Binder variants against a SnoaL-like domain-containing protein

The target is a SnoaL-like domain-containing protein.

Target sequence: MDQDYHRILEVVTRFQLVFDQKNWDAFDELLADQLEVDYFQFRGEPLCVVSCHEYKGSRQQALSHLRLQHNLSNPLIRIEQDQAWLECNYQIYRFSENDYFHSFGRYYFTLAKQQDHWKITRICQHLTKNIGNPRIHFSEVGQY

Starting minibinder sequence: GFLEIAKQIKPGEKEVADELIAELKEFKKKVSYKTFRKTADKVLKVAGEKDKESADHIAMAFA

This is the structural model for those sequences.
Amino acid sequence: MDQDYHRILEVVTRFQLVFDQKNWDAFDELLADQLEVDYFQFRGEPLCVVSCHEYKGSRQQALSHLRLQHNLSNPLIRIEQDQAWLECNYQIYRFSENDYFHSFGRYYFTLAKQQDHWKITRICQHLTKNIGNPRIHFSEVGQY
Amino acid sequence: GFLEIAKQIKPGEKEVADELIAELKEFKKKVSYKTFRKTADKVLKVAGEKDKESADHIAMAFA
Repeated sequence: MDQDYHRILEVVTRFQLVFDQKNWDAFDELLADQLEVDYFQFRGEPLCVVSCHEYKGSRQQALSHLRLQHNLSNPLIRIEQDQAWLECNYQIYRFSENDYFHSFGRYYFTLAKQQDHWKITRICQHLTKNIGNPRIHFSEVGQY
Repeated sequence: GFLEIAKQIKPGEKEVADELIAELKEFKKKVSYKTFRKTADKVLKVAGEKDKESADHIAMAFA
């Protein structure tokens, strides 16, 4: 039984739970100090490299006012020594007080083993479908 | 400004909405996220009054 398989799955599982629990500092255990974020297919953004601190801060600012649930399913994992790749389906549910915005698609994670811990080094997101009201991200509910 | 551009939105036309997306992306780089979100919310309300589909299109670029 490959312990690296289970550890990689746990890292990606914990990654999505950070959003649901809003315990943003837990990203420090899961993300490399620098990571690639590829949302080109998802929304036309060029690939960028961000620090863990920048990733954490941007997600906290953008999503803290919403209720969040992240599900991942159908993981496929490939491991080569200290590198790994995990692809899966995602189901992301975002709720404002009176409305919603949900996203469905696929994640492609790259991971590296660093000091005996698996860390995410790249996140790529491919969109299948968004449903609901994207304007909830800018709602004044909870904006003071 | 953004609100004047948003008032030019017409149903069935994407050009004004695409202009707003480009302008808002540049604005987002220059200001705090709180300022960006407040401005985007106001823009989206005006856009939605003109055409709901255009407002959703603009919001989707930042979702």

All structures and binding outcomes here are computed predictions, not experimental measurements.

1. Claim: with aspartate in place of Arg37, tyrosine in place of Phe62 and tryptophan in place of Ala63, the binder matches the starting design. True or false? Result: False; predicted binding is far worse. Originally, Arg37 hydrogen-bonds to target His65, Phe62 rests against target Phe138, and Ala63 meets target Arg43 and Phe101. The variant cannot be placed reliably, and no single mutation can be blamed. The start remains the working design.

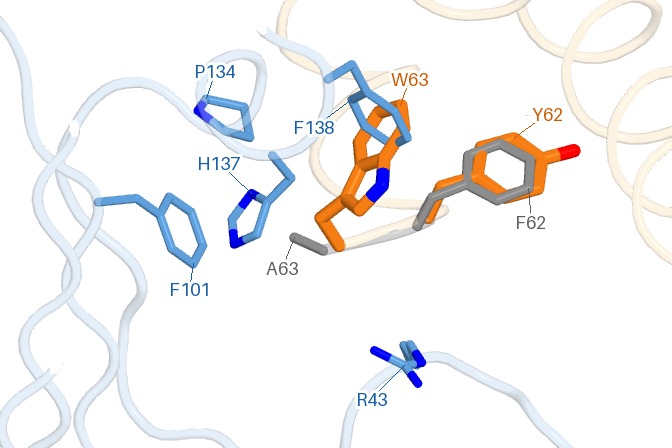
Tryptophan in place of Ala63 and tyrosine in place of Phe62, overlaid on the earlier pose, with old side chains gray, new ones orange and target residues, including Phe101 and Phe138, blue. Only one of the repeated predictions is pictured each time, with dashes for its possible hydrogen bonds; a bond that most other predictions lack is treated as absent in the text.

2. Is methionine in place of Ala59 an upgrade over the working design for binding? Result: No, it is a large predicted downgrade. Ala59, in binder helix 4, lies against target Pro134 and Arg135. Methionine may be too long for that space, though no dependable pose emerges to confirm this.

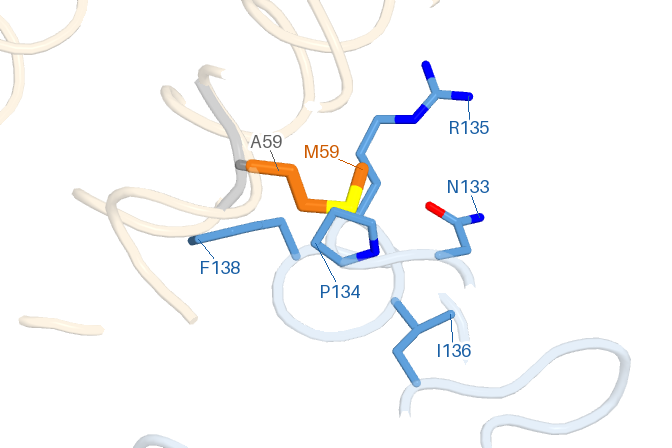
Methionine in place of Ala59, overlaid on the earlier pose near target Pro134 and Arg135.

3. Is arginine in place of the binder's Met60 an upgrade? Result: No, a predicted sidegrade, so methionine stays. Arginine keeps the packing against target Phe101 and Pro134 but loses Asn130. Its long hydrocarbon stem may stand in for methionine.

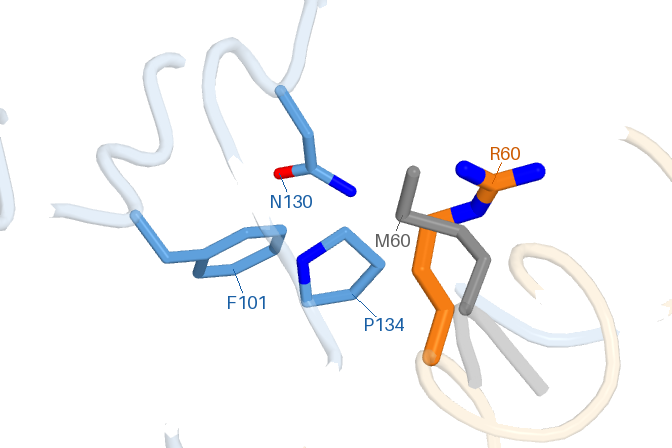
Arginine in place of Met60, with target Phe101, Asn130 and Pro134.

4. Claim: the variant with threonine in place of Asp56 and the working design bind about equally. True or false? Result: False; the variant is predicted to bind better. This helix 4 position trades contact with target Pro134 and a salt bridge to Arg135 for packing against target Phe101 and Asn130. Binder Arg37 moves its hydrogen bond from target His65 to the Phe138 backbone, so the benefit may be partly indirect. This becomes the working design.

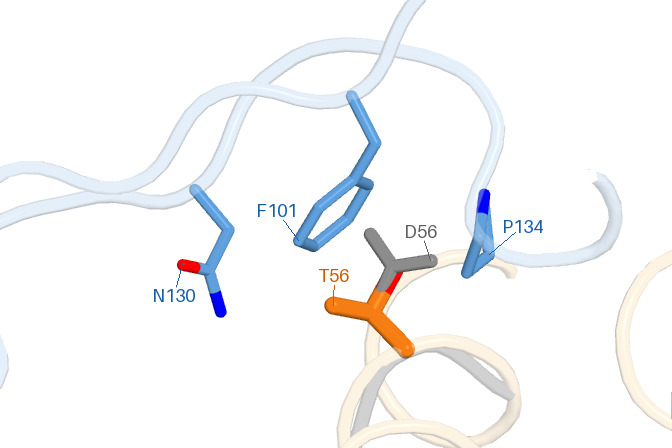
Threonine in place of Asp56 near target Phe101 and Asn130, with the old binder overlaid on the new pose.

5. Is leucine in place of Phe62 an upgrade over the working design? Result: No, it is a predicted downgrade. Either helix 4 side chain touches target Phe138, but the binder shifts, losing the hydrogen bond from its Arg37 and the contact between its Thr56 and target Phe101. Those losses may be the cost.

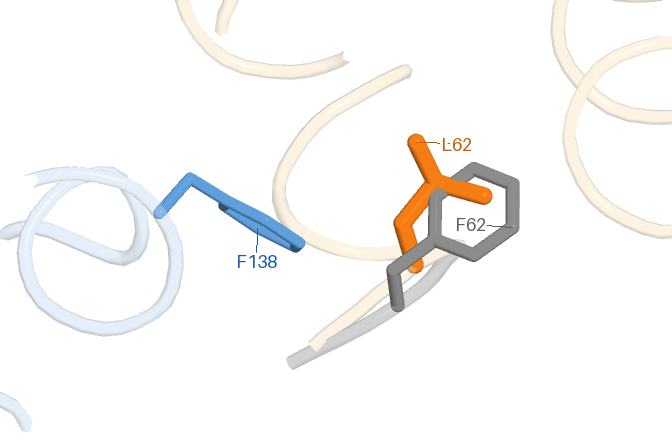
Leucine in place of Phe62 near target Phe138, with the old binder overlaid on the new pose.

6. Is isoleucine in place of the binder's Met60 an upgrade? Result: No, a predicted downgrade. Isoleucine retains contact with target Phe42 and Phe101 and the backbone hydrogen bond to target Arg43. The trouble may lie elsewhere: binder Arg37 loses its hydrogen bond, Asp41 leaves target Ser139, and Thr56 leaves target Asn130.

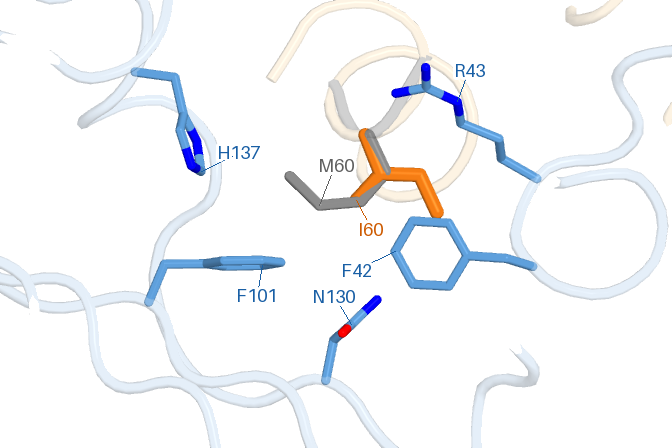
Isoleucine in place of Met60, with target Phe42, Arg43 and Phe101.

7. Claim: glutamate in place of the binder's Lys52 leaves binding about the same. True or false? Result: False; computed binding is far worse. The mutation reverses a charge on helix 4, but Lys52 has no persistent target contact and the variant has no trustworthy pose, so contacts do not explain the drop.

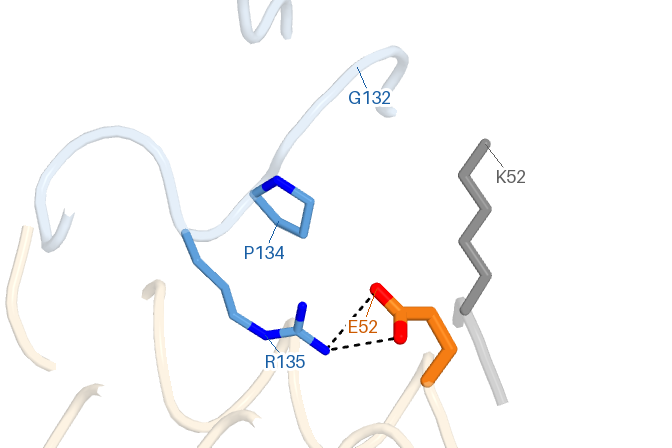
Glutamate in place of Lys52, with target Gly132, Pro134 and Arg135.

8. Do tyrosine in place of Asp41, tyrosine in place of Met60 and leucine in place of Ala63 upgrade the working design? Result: No, together they are a predicted downgrade. Binder Tyr60 adds a hydrogen bond to target Asn130, and Leu63 reaches target Phe138. However, salt bridges from binder Asp41 to target Arg135 and binder Lys25 to target Glu45 disappear, perhaps outweighing the gains.

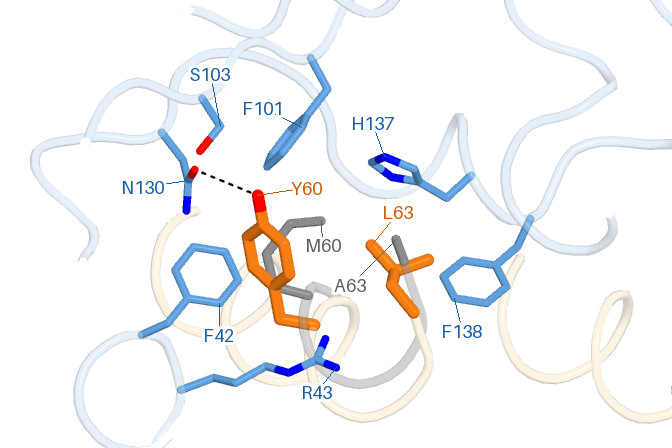
Tyrosine in place of Met60 and leucine in place of Ala63, with target Asn130 and Phe138.

9. Is a binder with alanine in place of Arg37, aspartate in place of Thr56 and isoleucine in place of Met60 an upgrade? Result: Yes, a predicted upgrade. On helix 3, Ala37 and Tyr33 both gain contact with target Val141, possibly because alanine leaves room. Binder Asp56 and Ile60 meet target Pro134. Although both fare worse in earlier comparisons, this variant does not isolate alanine's contribution. All three mutations carry forward.

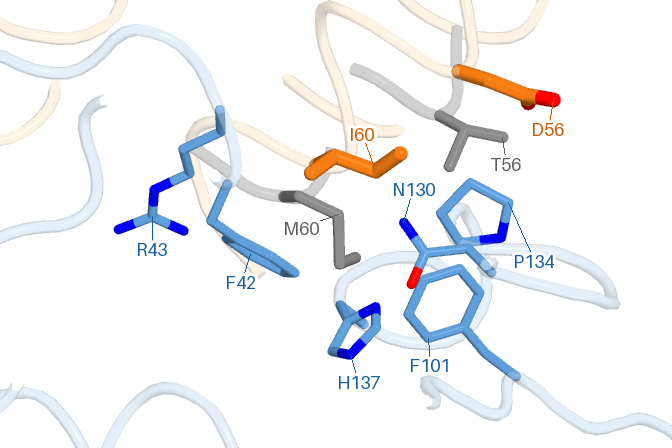
Isoleucine in place of Met60 and aspartate in place of Thr56, with target Phe42 and Pro134.

10. Claim: leucine in place of Phe62 leaves this new working design binding about equally. True or false? Result: False; predicted binding improves, and leucine is kept. It still touches target Phe138, while binder Ile60 stops packing against target Arg43, which hardly explains the gain. The same mutation hurts in variant 5, so its effect appears to depend on the surrounding residues.

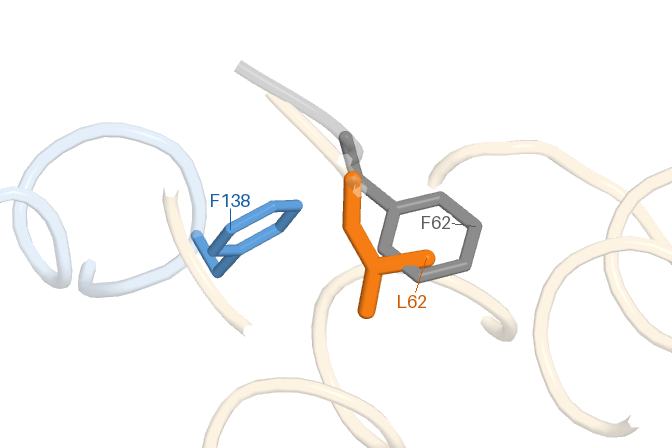
Leucine in place of Phe62, beside target Phe138.

11. Do leucine in place of Gly48, serine in place of Asp56 and methionine in place of Ile60 upgrade the working design? Result: No, they are a modelled downgrade. Leu48, on helix 3, reaches target Pro134 and Arg135, but the binder moves. Its positions 56 and 60 leave Pro134, and position 60 also loses target Phe42 and the hydrogen bond to target Arg43. The new packing may displace the old.

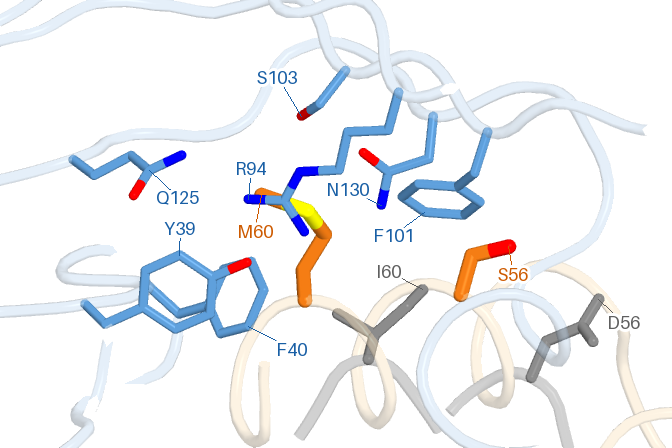
Methionine in place of Ile60 and serine in place of Asp56, with target Phe101, Ser103 and Asn130.

12. Is isoleucine in place of the binder's Ala37 an upgrade? Result: No, a large predicted downgrade. Isoleucine keeps target Phe138 but loses Val141, and binder Tyr33 parts from target Ala62 and Val141. A branched side chain may hold helix 3 away from this surface.

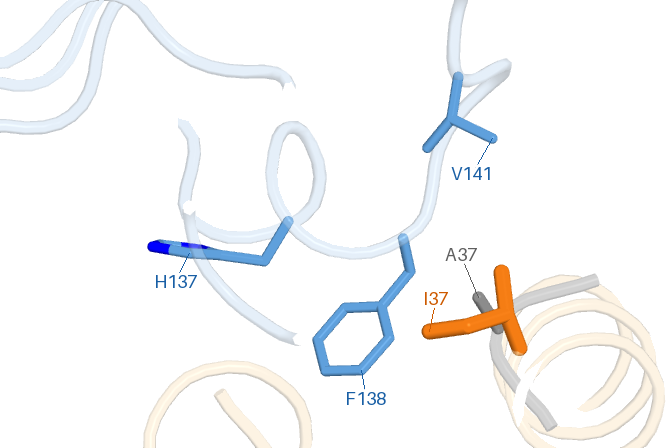
Isoleucine in place of Ala37, with target Phe138 and Val141.

13. Claim: a variant with alanine in place of Lys25, tyrosine in place of Leu62 and arginine in place of Ala63 matches the working design. True or false? Result: False; it is expected to bind far worse. Tyr62 still meets target Phe138, but Ala25 cannot form the salt bridge to target Glu45. Binder Arg63 hydrogen-bonds to target Gln125 yet brings positive charge near target Arg94, and the pose changes. Several of these effects could contribute.

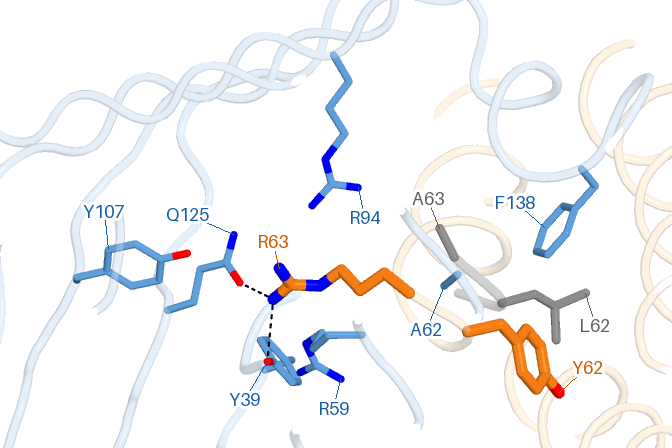
Arginine in place of Ala63 and tyrosine in place of Leu62, with target Arg94, Gln125 and Phe138.

14. Is aspartate in place of the binder's Ala61 an upgrade over the working design? Result: No, it is a steep predicted downgrade. Alanine only grazes target Arg43, and aspartate only brushes target Tyr39. Yet the binder repositions, losing its salt bridge to target Glu45 and its Ile60 backbone hydrogen bond. Repulsion from Glu45 is one possible cause.

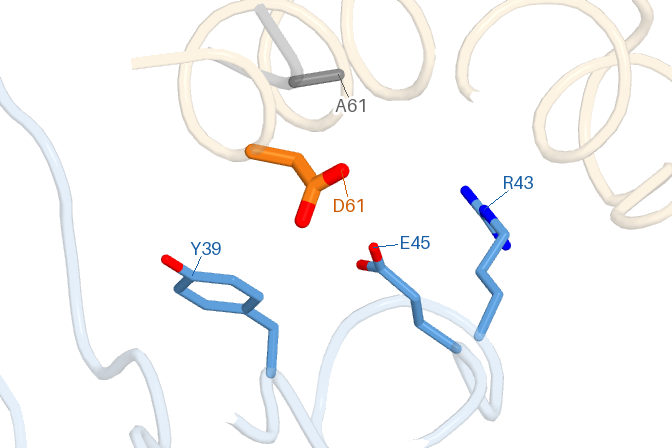
Aspartate in place of Ala61, with target Tyr39, Arg43 and Glu45.

15. Is tyrosine in place of the binder's Ala59 an upgrade? Result: No, a large computed downgrade. Tyrosine hydrogen-bonds to target Arg94 and His137 and packs widely, but binder Asp56 and Ile60 both lose target Pro134. As with methionine here, bulk seems to disrupt a close fit.

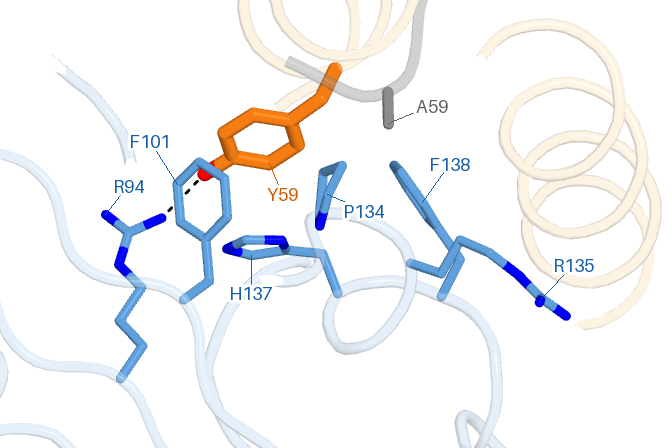
Tyrosine in place of Ala59, with target Arg94, Pro134 and His137.

16. Claim: a variant with valine in place of Phe36, leucine in place of Asp41 and isoleucine in place of Ala63 binds about as well as the working design. True or false? Result: False; predicted binding is far worse. Beforehand, Phe36 and Asp41 touch target Phe138, Asp41 pairs with target Arg135, and Ala63 meets target His137. Leucine cannot supply that charge pair, but with combined mutations and no reliable pose, the cause is uncertain.

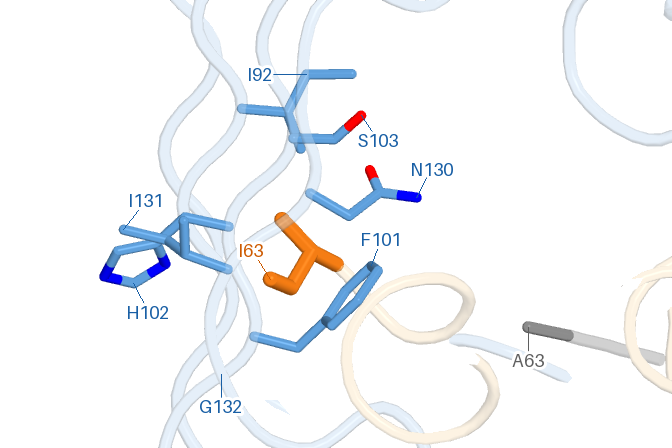
Isoleucine in place of Ala63, overlaid on the earlier pose near target Phe101 and Asn130.

17. Is asparagine in place of Tyr33 an upgrade over the working design? Result: No, it is a large predicted downgrade. From helix 3, tyrosine spans target Gln61, Ala62 and Val141. The shorter, polar asparagine reaches only Gln61, suggesting that this patch favors a broad ring.

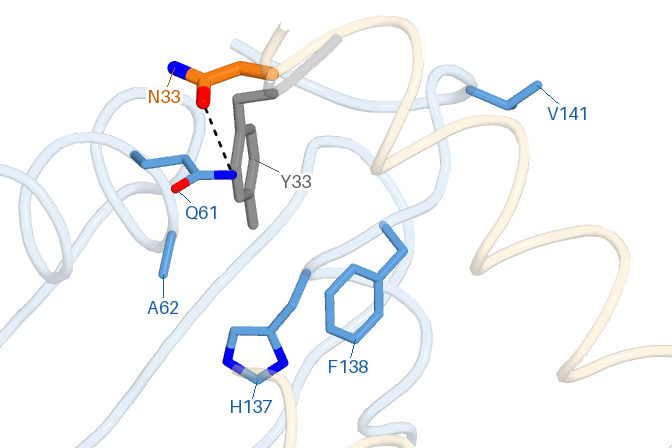
Asparagine in place of Tyr33, with target Gln61, Ala62 and Val141.

18. Is a binder with lysine in place of Glu19, arginine in place of Lys25 and leucine in place of Ile60 an upgrade? Result: No, a severe predicted downgrade. On helix 2, position 19 has no lasting target contact either way, while Arg25 loses the salt bridge to target Glu45 despite keeping its charge. Leu60 retains target Phe42 but loses Arg43, Phe101 and Pro134. Shape may matter even between similar residues, though no mutation is tested alone.

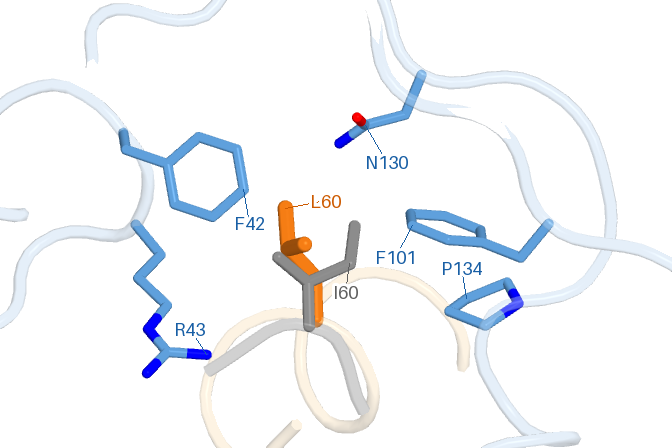
Leucine in place of Ile60, with target Phe42, Phe101 and Pro134.

19. Claim: the variant with leucine in place of Ala37 and the working design bind about equally. True or false? Result: False; modelled binding is far worse. Like isoleucine, leucine keeps target Phe138 but loses Val141, and binder Tyr33 again leaves target Ala62 and Val141. Crowding is a plausible reason, and alanine stays.

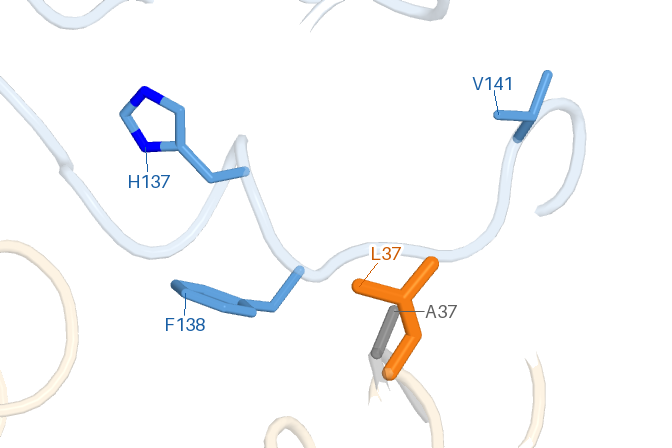
Leucine in place of Ala37, with target Phe138 and Val141.

The best design overall is variant 10, predicted to bind far better than the start. It carries alanine in place of Arg37, isoleucine in place of Met60 and leucine in place of Phe62.

Final sequence: GFLEIAKQIKPGEKEVADELIAELKEFKKKVSYKTFAKTADKVLKVAGEKDKESADHIAIALA

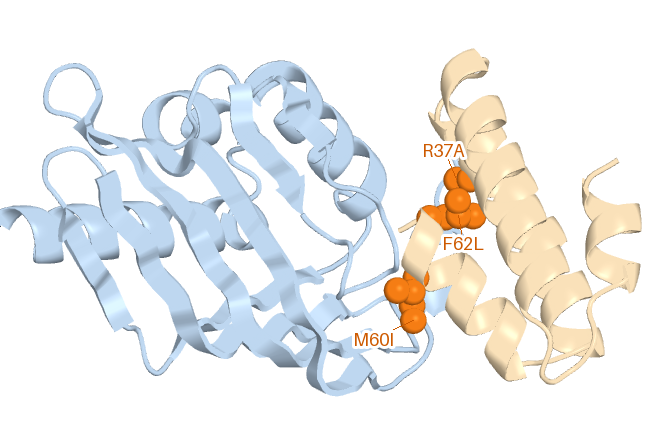
The whole final complex, with the target pale blue, the binder pale orange and side chains that differ from the start as orange spheres.

The predictions favor a binder that surrounds target Phe138 with nonpolar side chains: here Phe36, Ala37, Ala40, Leu44 and Leu62. Leucine beats phenylalanine at binder position 62 only in the design carrying Ala37, Asp56 and Ile60. A broad ring at binder position 33, beside a small residue at 37, covers target Gln61, Ala62 and Val141.

On helix 4, the predictions favor a small Ala59 alongside Asp56 against target Pro134, and a nonpolar Ile60 spanning target Phe42, Phe101 and Pro134. The backbones of binder Ile60 and Ala63 hydrogen-bond to target Arg43 and Arg59, respectively. Salt bridges join binder Lys25 to target Glu45 and binder Asp41 to target Arg135.

In this setting, the predictions disfavor bulk at binder positions 37 and 59, a short polar residue at 33, and negative charge at 52 or 61. Larger residues at 63 also fare poorly, though only tested in combinations. Added contacts seem to help little when they displace the existing fit.